# Dressing a Greasy Helical Surface: A Minibinder Against a DUF2750 Protein

## The site and the starting binder

The target is a DUF2750 domain-containing protein from Pseudomonadota, a member of a family whose function is not established. Its binding site is mostly helical, with a few loop residues at the edge. The binder is a minibinder of 63 residues. Every structure and every outcome below was computed, and no experiment stands behind any of them.

Target sequence: MNAEHIVTYMNAIFERQAFEKNYIQKGGDISLLVWKQSDDGTGRYDPNWSLIDNDDPIYKEKISQLAEQVTGCLISWLECAKTKMIPDGYILMPKEPTQELIDNEMEGKVLPAVMGSHERAVENFKIRYRKMIAAQSKINLLSTD

Starting binder sequence: NSTADYEAMESAVAEAVRLLRRRTGLPVWYEPVVEDGRDYFVIKVRDPDGEIMPVKFPAYPEQ

Backbone model:
Amino acid sequence: MNAEHIVTYMNAIFERQAFEKNYIQKGGDISLLVWKQSDDGTGRYDPNWSLIDNDDPIYKEKISQLAEQVTGCLISWLECAKTKMIPDGYILMPKEPTQELIDNEMEGKVLPAVMGSHERAVENFKIRYRKMIAAQSKINLLSTD
Amino acid sequence: NSTADYEAMESAVAEAVRLLRRRTGLPVWYEPVVEDGRDYFVIKVRDPDGEIMPVKFPAYPEQ
């Protein structure tokens, strides 16, 4: 298993969790279902037969149909999510500079031996970062889709 | 089970964590864990709601 396989596997879990939260929030019920994920990140819902002790064939078929319906809803969710993927040449950036971004910017920086020079350099970075994000955000709003 | 297999898997997990951090912007890390005598790497993600999602990966290839 390589890094790209692990990332694909993790992304499938992220999207499924988002789907389930939305499905339940809208009144869906998956309490009798179990998720079966393949190594490629695809999968399906099955009835959780360990929780189901009703032997009526009509009831069992109803739960199987529910599993198929919820799987179909997930497939539709995943297709919609693809239209929101990050385009090639882009990355997600936080709207505000994080401490990790500040630390990375300041790494190895040579500053004047003046009181407050580090604090001033950090503030200048924050201002530049916010301006850059605002400019890119304005460009993004002009794009169609 | 070999040291080389463990180190190769740890390298793959570390790279996946780096990619996941970049692509999601979320806190992502991993921890080595031993459960039932088996070695795993657990990738953990803190979602925007503050909940932690753990996912286990075997440190050695399954036979």
């Amino acid at each position: 298993m390589n890094a790209e396989h692990i990332v694909t596997y993790m992304n499938a879990i992220f999207e499924r969790q988002a789907f389930e939260k939305n499905y339940i929030q809208k009144g869906g019920d998956i309490s009798l279902l179990v998720w079966k994920q393949s190594d490629d990140g695809t999968g399906r819902y099955d009835p959780n037969w360990s929780l189901i002790d009703n032997d009526d064939p009509i009831y069992k078929e109803k739960i199987s149909q529910l599993a198929e319906q919820v799987t179909g809803c997930l497939i539709s969710w995943l297709e919609c999510a693809k239209t929101k993927m990050i385009p090639d040449g882009y990355i997600l950036m936080p709207k505000e500079p994080t401490q990790e971004l500040i630390d990375n910017e300041m790494e190895g920086k040579v500053l004047p031996a003046v009181m407050g020079s580090h604090e001033r350099a950090v503030e200048n970075f924050k201002i530049r970062y916010r301006k850059m994000i605002a400019a890119q955000s304005k460009i993004n709003l002009l794009s169609t889709d | 089970n070999s040291t080389a297999d463990y180190e190769a898997m740890e390298s793959a997990v570390a790279e996946a964590v780096r990619l996941l951090r970049r692509r999601t912007g979320l806190p992502v890390w991993y921890e080595p864990v031993v459960e039932d005598g088996r070695d795993y790497f657990v990738i953990k993600v803190r979602d925007p709601d503050g909940e932690i999602m753990p996912v286990k990966f075997p440190a050695y290839p399954e036979q």

The chemical problem is a mixed surface. The target's I6, V7, M10, I13 and F14 form a hydrophobic patch that a binder must cover with well-fitted nonpolar groups, while charged residues such as E4 and K21 lie close by and call for partners of opposite charge. The starting binder met the patch with helix 1 (A12, E15, A16, L19, L20) and with its strands (I43, V45, M53, V55, F57). Its R23 paired with the target's E4, and its D47 and D49 with the target's K21. This design was the first baseline.

## Helix 1 and the edge of strand 3

Trial 1 made the edit V13→I in helix 1, where V13 only grazed the target's I6. Introducing V13→I into the binder was predicted to leave its affinity for the target unchanged, so the baseline stood. I13 made fuller contact with I6, but one extra carbon on an already nonpolar residue probably changed little.

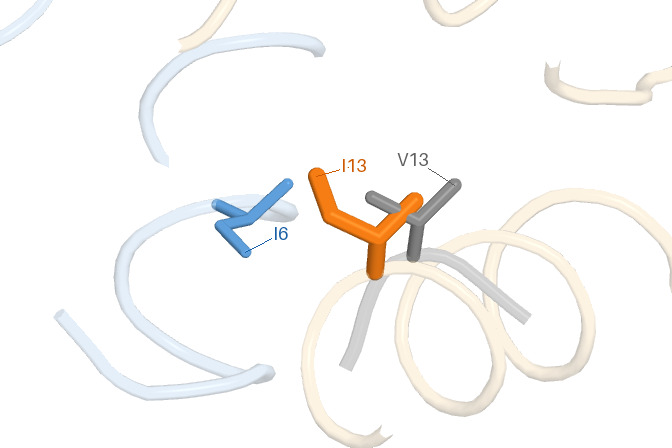
V13→I in helix 1, with the old side chain in gray, the new one in orange and the target's I6 in blue. Here and below, any dashes link polar atoms that lie close in one sampled model; the description keeps to bonds found in a majority of the models.

Trial 2 turned to strand 3 with E51→V. E51 lay near the target's K21 without a firm contact. E51→V on the target: a probable wash, by prediction, and the baseline was kept. V51 had no lasting contact with the target, and since E51 had contributed little there, little was probably lost.

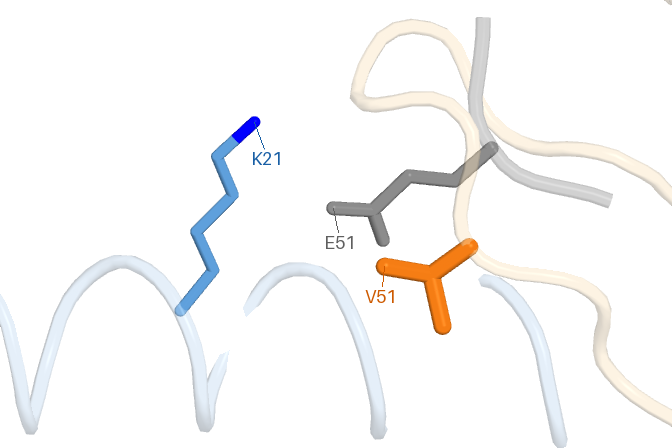
E51→V in strand 3, near the target's K21.

Trial 3 returned to helix 1 with L20→N. L20 sat against the target's V7, M10 and F14. When L20→N was modeled, the complex with the target was predicted to be destabilized, and the edit was dropped. N20 formed a hydrogen bond to the target's N11, and elsewhere R23 reached M85 and E51 paired with K21. These gains did not make up the difference, probably because a polar side chain had replaced a nonpolar one on a hydrophobic surface.

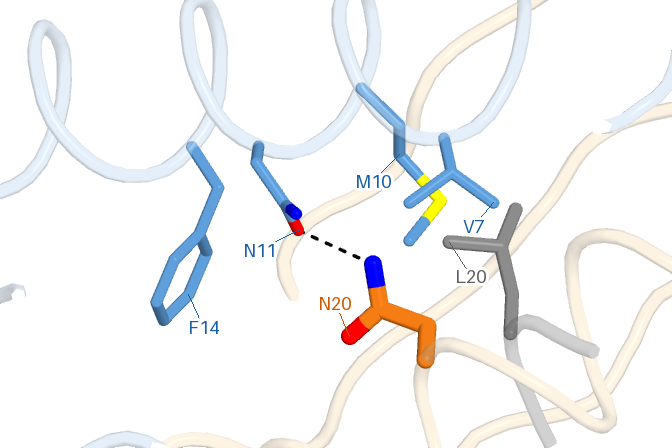
L20→N in helix 1, with the target's V7, M10, N11 and F14.

Trial 4 tested the same position with L20→F, again replacing the leucine that touched V7, M10 and F14. Introducing L20→F into the binder was predicted to increase its affinity for the target, and the edit was carried forward into a new baseline. F20 rested on M10, N11 and F14, no longer on V7. E51 now paired with K21, while R23 lost its salt bridge with E4. A likely reason for the gain is that the larger aromatic ring suits this nonpolar surface.

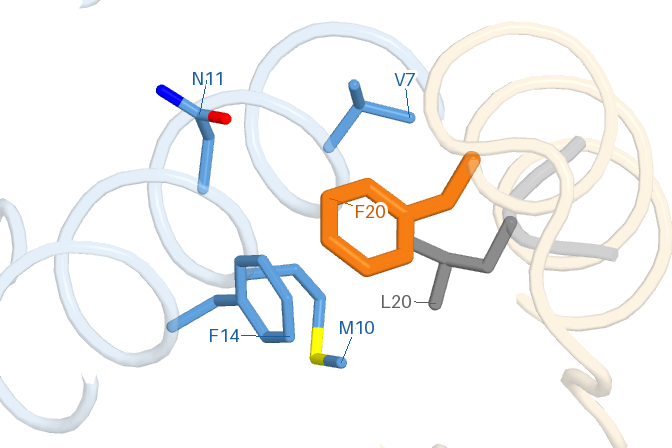
L20→F in helix 1, with the target's V7, M10, N11 and F14.

Trial 5 made the edit T24→K near the end of helix 1, where T24 had no lasting contact with the target. T24→K on the target: a probable improvement, by prediction, and K24 joined F20 in the baseline. K24 hydrogen-bonded to the target's N11, lay against F14 and formed a salt bridge with the target's E15. The backbone of R23 also gained a hydrogen bond with the backbone of I86. The long, positively charged side chain probably helped by meeting an acid and a nonpolar ring together.

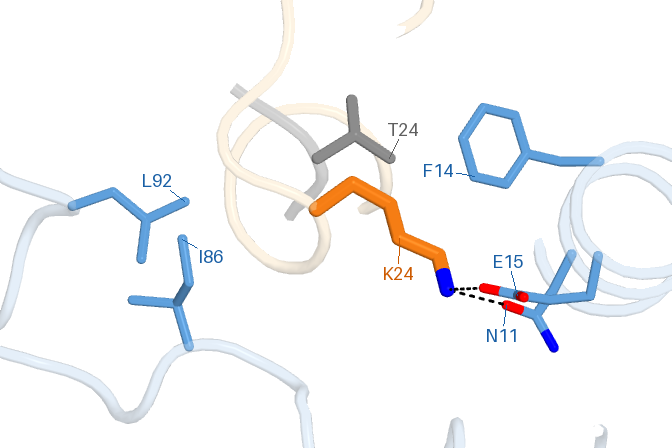
T24→K near the end of helix 1, with the target's N11, F14, E15 and I86.

## The sheet, the turn after strand 2, and the helix again

Trial 6 made the edit M53→Y in strand 3. M53 nestled among the target's I13, F14 and Q17. When M53→Y was modeled, the complex with the target was predicted to be strongly destabilized, and the baseline stood. The model gave no trustworthy placement for the variant, so its contacts cannot be read. The bulkier, rigid tyrosine may simply not fit where the flexible methionine did.

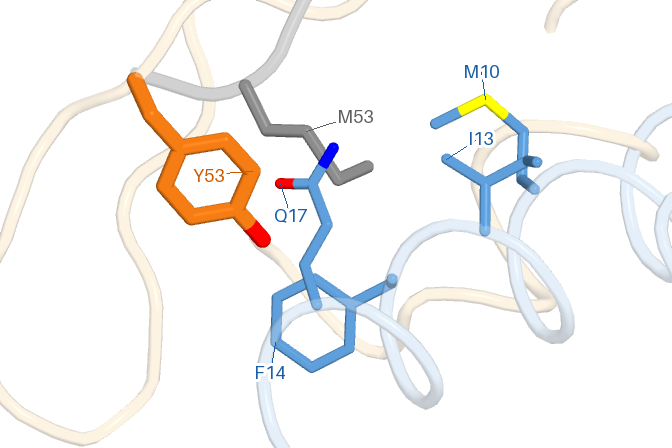
M53→Y in strand 3, laid onto the earlier design's pose, with the target's M10, I13, F14 and Q17.

Trial 7 moved to the loop after strand 2 with P48→G. P48 just brushed the target's F14. Introducing P48→G into the binder was predicted to decrease its affinity for the target, so P48 stayed. G48 lost that light touch, although V55 gained contact with I13. Glycine's greater backbone freedom may have loosened the loop.

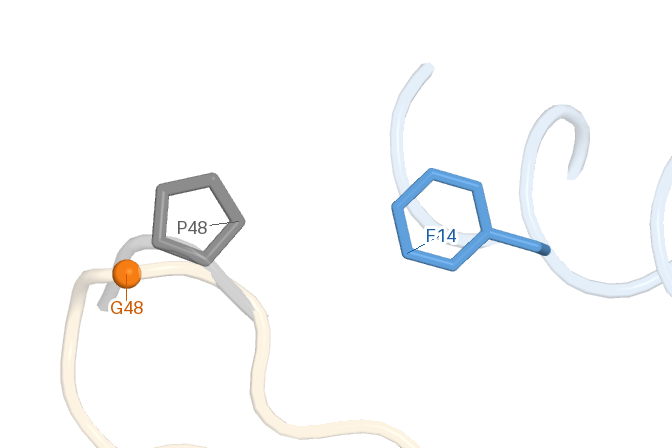
P48→G in the loop after strand 2, near the target's F14.

Trial 8 made the edit E15→D in helix 1, where the binder's E15 leaned on the target's A3. E15→D on the target: a probable wash, by prediction, with the baseline unchanged. The shorter D15 only skimmed A3. The charge was the same, and the weakened contact was probably a minor one.

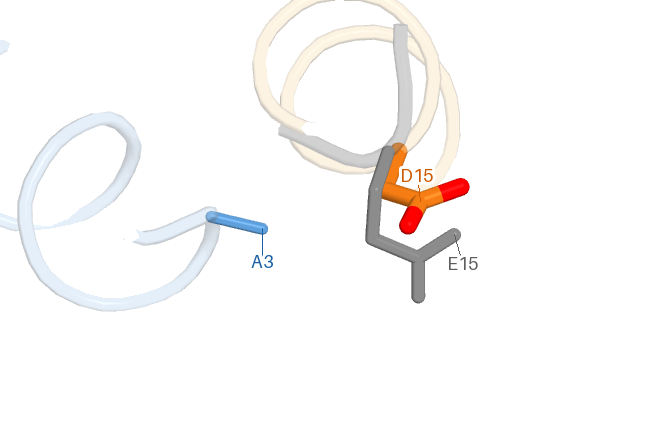
E15→D in the binder's helix 1, near the target's A3.

Trial 9 made the edit D47→S at the end of strand 2, removing an acid that formed a salt bridge with the target's K21. When D47→S was modeled, the complex with the target was predicted to be unaffected, and D47 was retained. S47 touched F14 lightly and no longer paired with K21. The binder's D49 and E51 still did, which may explain why the loss was tolerated.

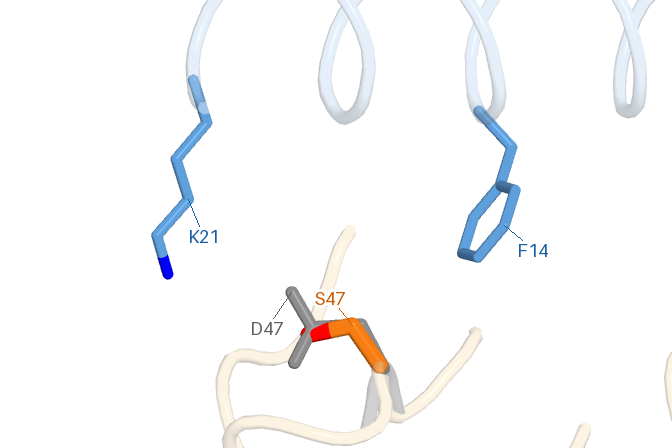
D47→S in strand 2, with the target's F14 and K21.

Trial 10 made the edit D49→Q in the neighboring loop, where D49 also paired with K21. Introducing D49→Q into the binder was predicted to leave its affinity for the target unchanged, and the baseline stood. Q49, being uncharged, kept only a faint contact with K21. Again two acids remained, here D47 and E51, and they probably covered for the missing one.

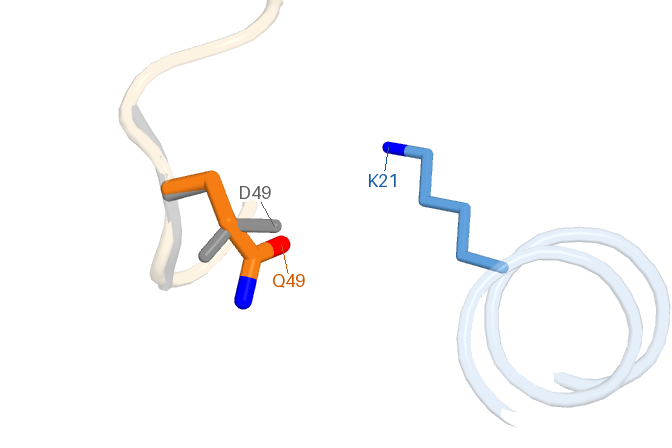
D49→Q in the loop after strand 2, near the target's K21.

## The helix face and strand 3

Trial 11 made the edit L19→N in helix 1, where L19 lay against the target's V7. L19→N on the target: a probable wash, by prediction, and L19 was kept. N19 still touched V7. The contacts do not show why a polar residue should be tolerated here when one at position 20 was not.

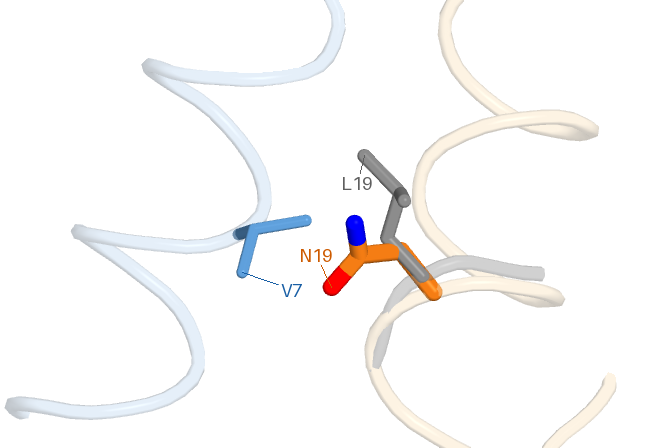
L19→N in helix 1, near the target's V7.

Trial 12 made the edit A12→V, also in helix 1, where A12 met the target's N2. When A12→V was modeled, the complex with the target was predicted to be unaffected, and the baseline did not change. V12 kept the contact with N2, while F20 gained V7 and V55 gained I13. The contacts do not explain why these additions brought no benefit.

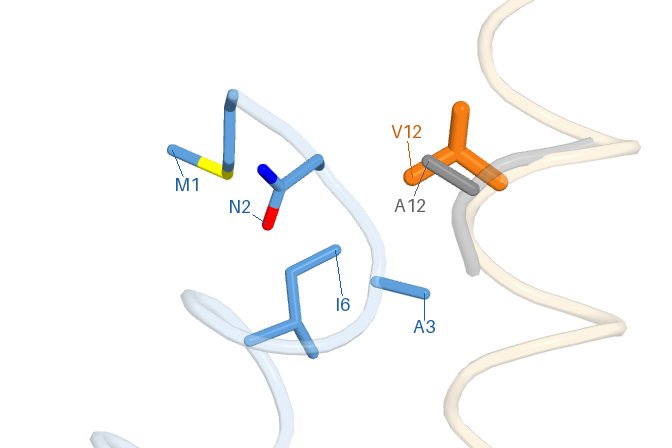
A12→V in helix 1, with the target's M1, N2, A3 and I6.

Trial 13 went back to strand 3 with E51→L. E51 now formed a salt bridge with K21, unlike in the starting design. Introducing E51→L into the binder was predicted to leave its affinity for the target unchanged, so E51 stayed. L51 could not pair with the lysine and only grazed it. D47 and D49 still paired with K21, which probably softened the loss.

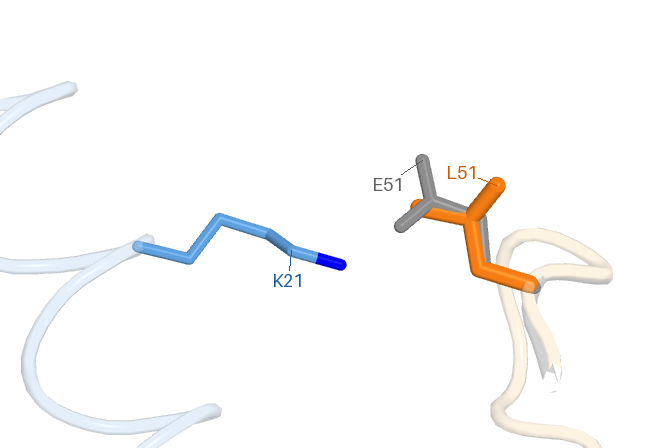
E51→L in strand 3, near the target's K21.

Trial 14 made the edit A12→M, a longer side chain at the position where A12 met N2. A12→M on the target: a probable wash, by prediction, and A12 remained. M12 reached M1, N2, A3 and I6, and F20 gained V7, but F57 lost its contact with M1. The new contacts may partly have replaced old ones.

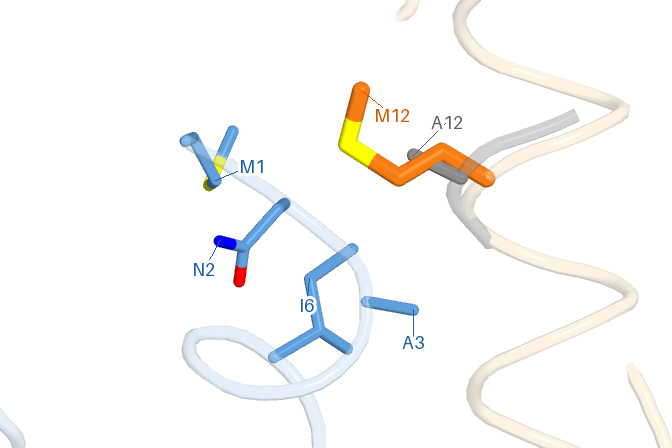
A12→M in helix 1, with the target's M1, N2, A3 and I6.

## Strand 2, its loop, and the two ends of the helix face

Trial 15 made the edit V45→L in strand 2, where V45 sat against the target's F14. When V45→L was modeled, the complex with the target was predicted to be destabilized, and V45 was retained. L45 still touched F14, and V55 gained I13, so the contacts alone do not account for the decline. The larger side chain may have been a poorer fit.

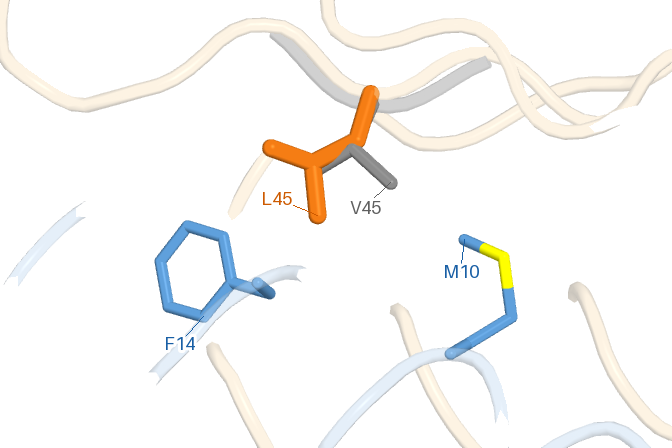
V45→L in strand 2, with the target's M10 and F14.

Trial 16 made the edit I43→V, also in strand 2, where I43 lay against the target's M10. Introducing I43→V into the binder was predicted to decrease its affinity for the target sharply, and the baseline stood. V43 still met M10, but V55 no longer did, and the backbone hydrogen bond between R23 and I86 disappeared. The smaller side chain probably filled the space less well.

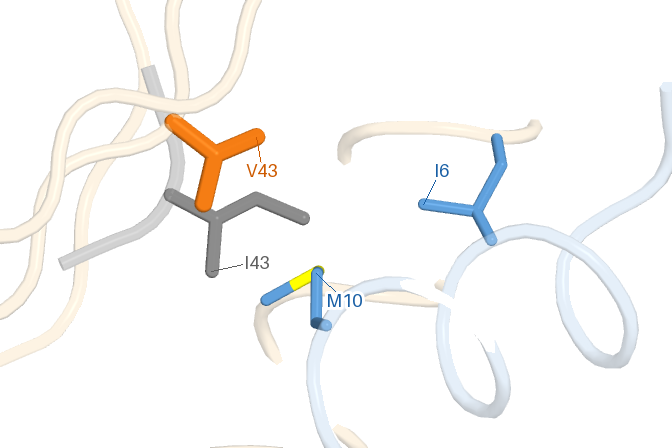
I43→V in strand 2, with the target's I6 and M10.

Trial 17 returned to the loop with P48→R, replacing the proline that brushed F14. P48→R on the target: a probable wash, by prediction, and P48 stayed. R48 made the same slight contact. Losing proline is therefore not harmful in itself, which is consistent with glycine's flexibility having been the trouble in the earlier edit.

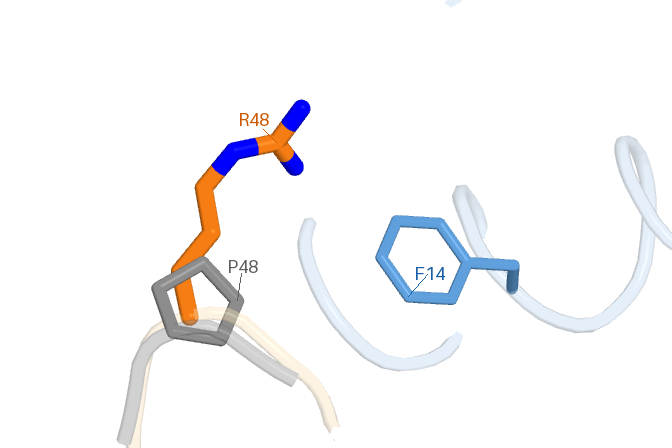
P48→R in the loop after strand 2, near the target's F14.

Trial 18 made the edit K24→F in helix 1, replacing the lysine that hydrogen-bonded to N11, lay against F14 and paired with the target's E15. When K24→F was modeled, the complex with the target was predicted to be destabilized, and K24 was kept. F24 touched only N11. An uncharged ring cannot pair with E15, and that loss probably mattered.

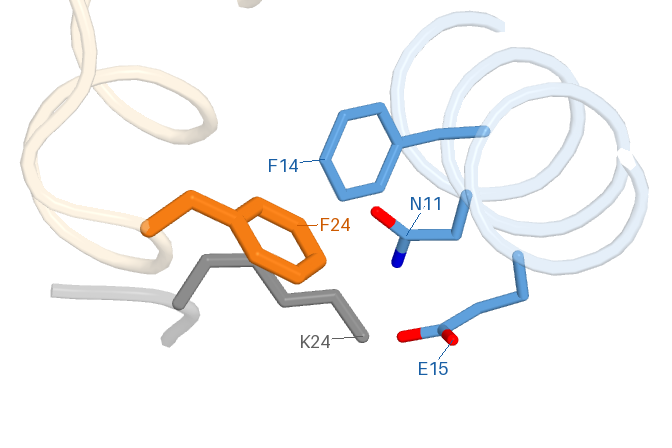
K24→F in helix 1, with the target's N11, F14 and E15.

Trial 19 made the edit V13→Y in helix 1, where V13 grazed I6. Introducing V13→Y into the binder was predicted to decrease its affinity for the target sharply, so V13 stayed. No reliable placement emerged for the variant. Since isoleucine had been tolerated here, the much larger size of tyrosine is the likelier problem.

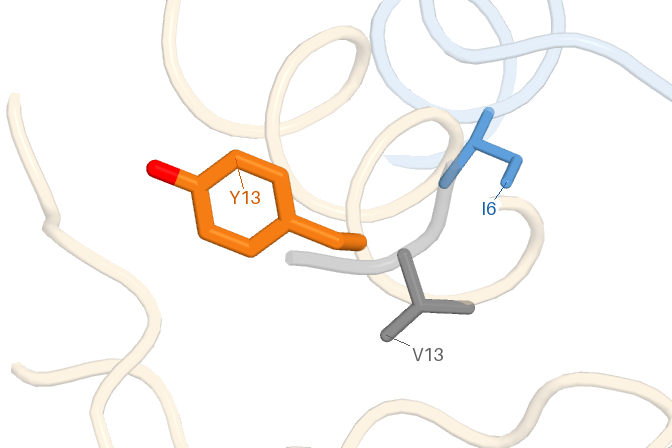
V13→Y in helix 1, laid onto the earlier design's pose, with the target's I6.

## The finished complex

The best design overall was the one reached in trial 5: the starting binder with L20→F + T24→K. It was predicted to be far better than the start, and each edit had improved the prediction when it was added.

Final binder sequence: NSTADYEAMESAVAEAVRLFRRRKGLPVWYEPVVEDGRDYFVIKVRDPDGEIMPVKFPAYPEQ

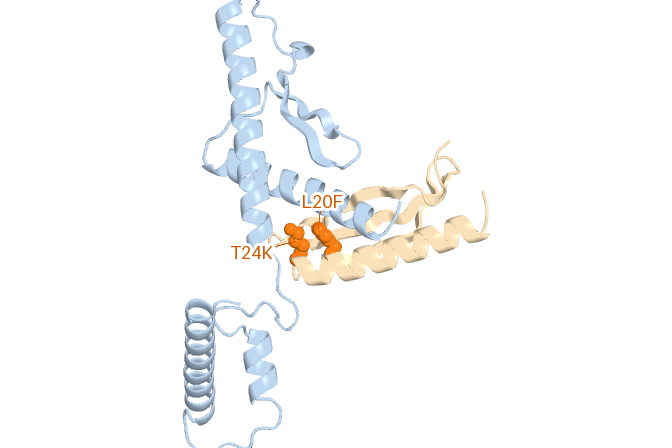
The whole final complex, with the target in pale blue, the binder in pale orange and the side chains that differ from the start as orange spheres.

## What this target wants from a binder

The predictions favor a nonpolar core with charges placed around it. On helix 1, position 20 faces M10 and F14 and wants a large nonpolar side chain: phenylalanine was favored over leucine, and asparagine was disfavored. Position 24 wants a long, positively charged side chain that can reach N11, F14 and the target's E15; lysine was favored over both threonine and phenylalanine.

The sheet is the less forgiving surface. The predictions favor isoleucine at 43, valine at 45 and methionine at 53, and even modest changes of size at 43 and 45 carried a predicted cost. V55 and F57 also touch the patch, but neither was varied, so their needs remain untested.

Around K21, the predictions favor keeping acidic residues nearby, though no single one seems essential: D47, D49 and E51 could each be replaced alone. Removing several together was never tried. Positions 12, 15 and 19 tolerated the edits made there, so they offer some freedom but no demonstrated gain.

The things to avoid are a polar residue at 20, tyrosine at 13 or 53, and glycine at 48. The broader lesson is that added contacts did not reliably bring a better prediction. What the predictions rewarded was a side chain whose size and charge matched the spot it faced.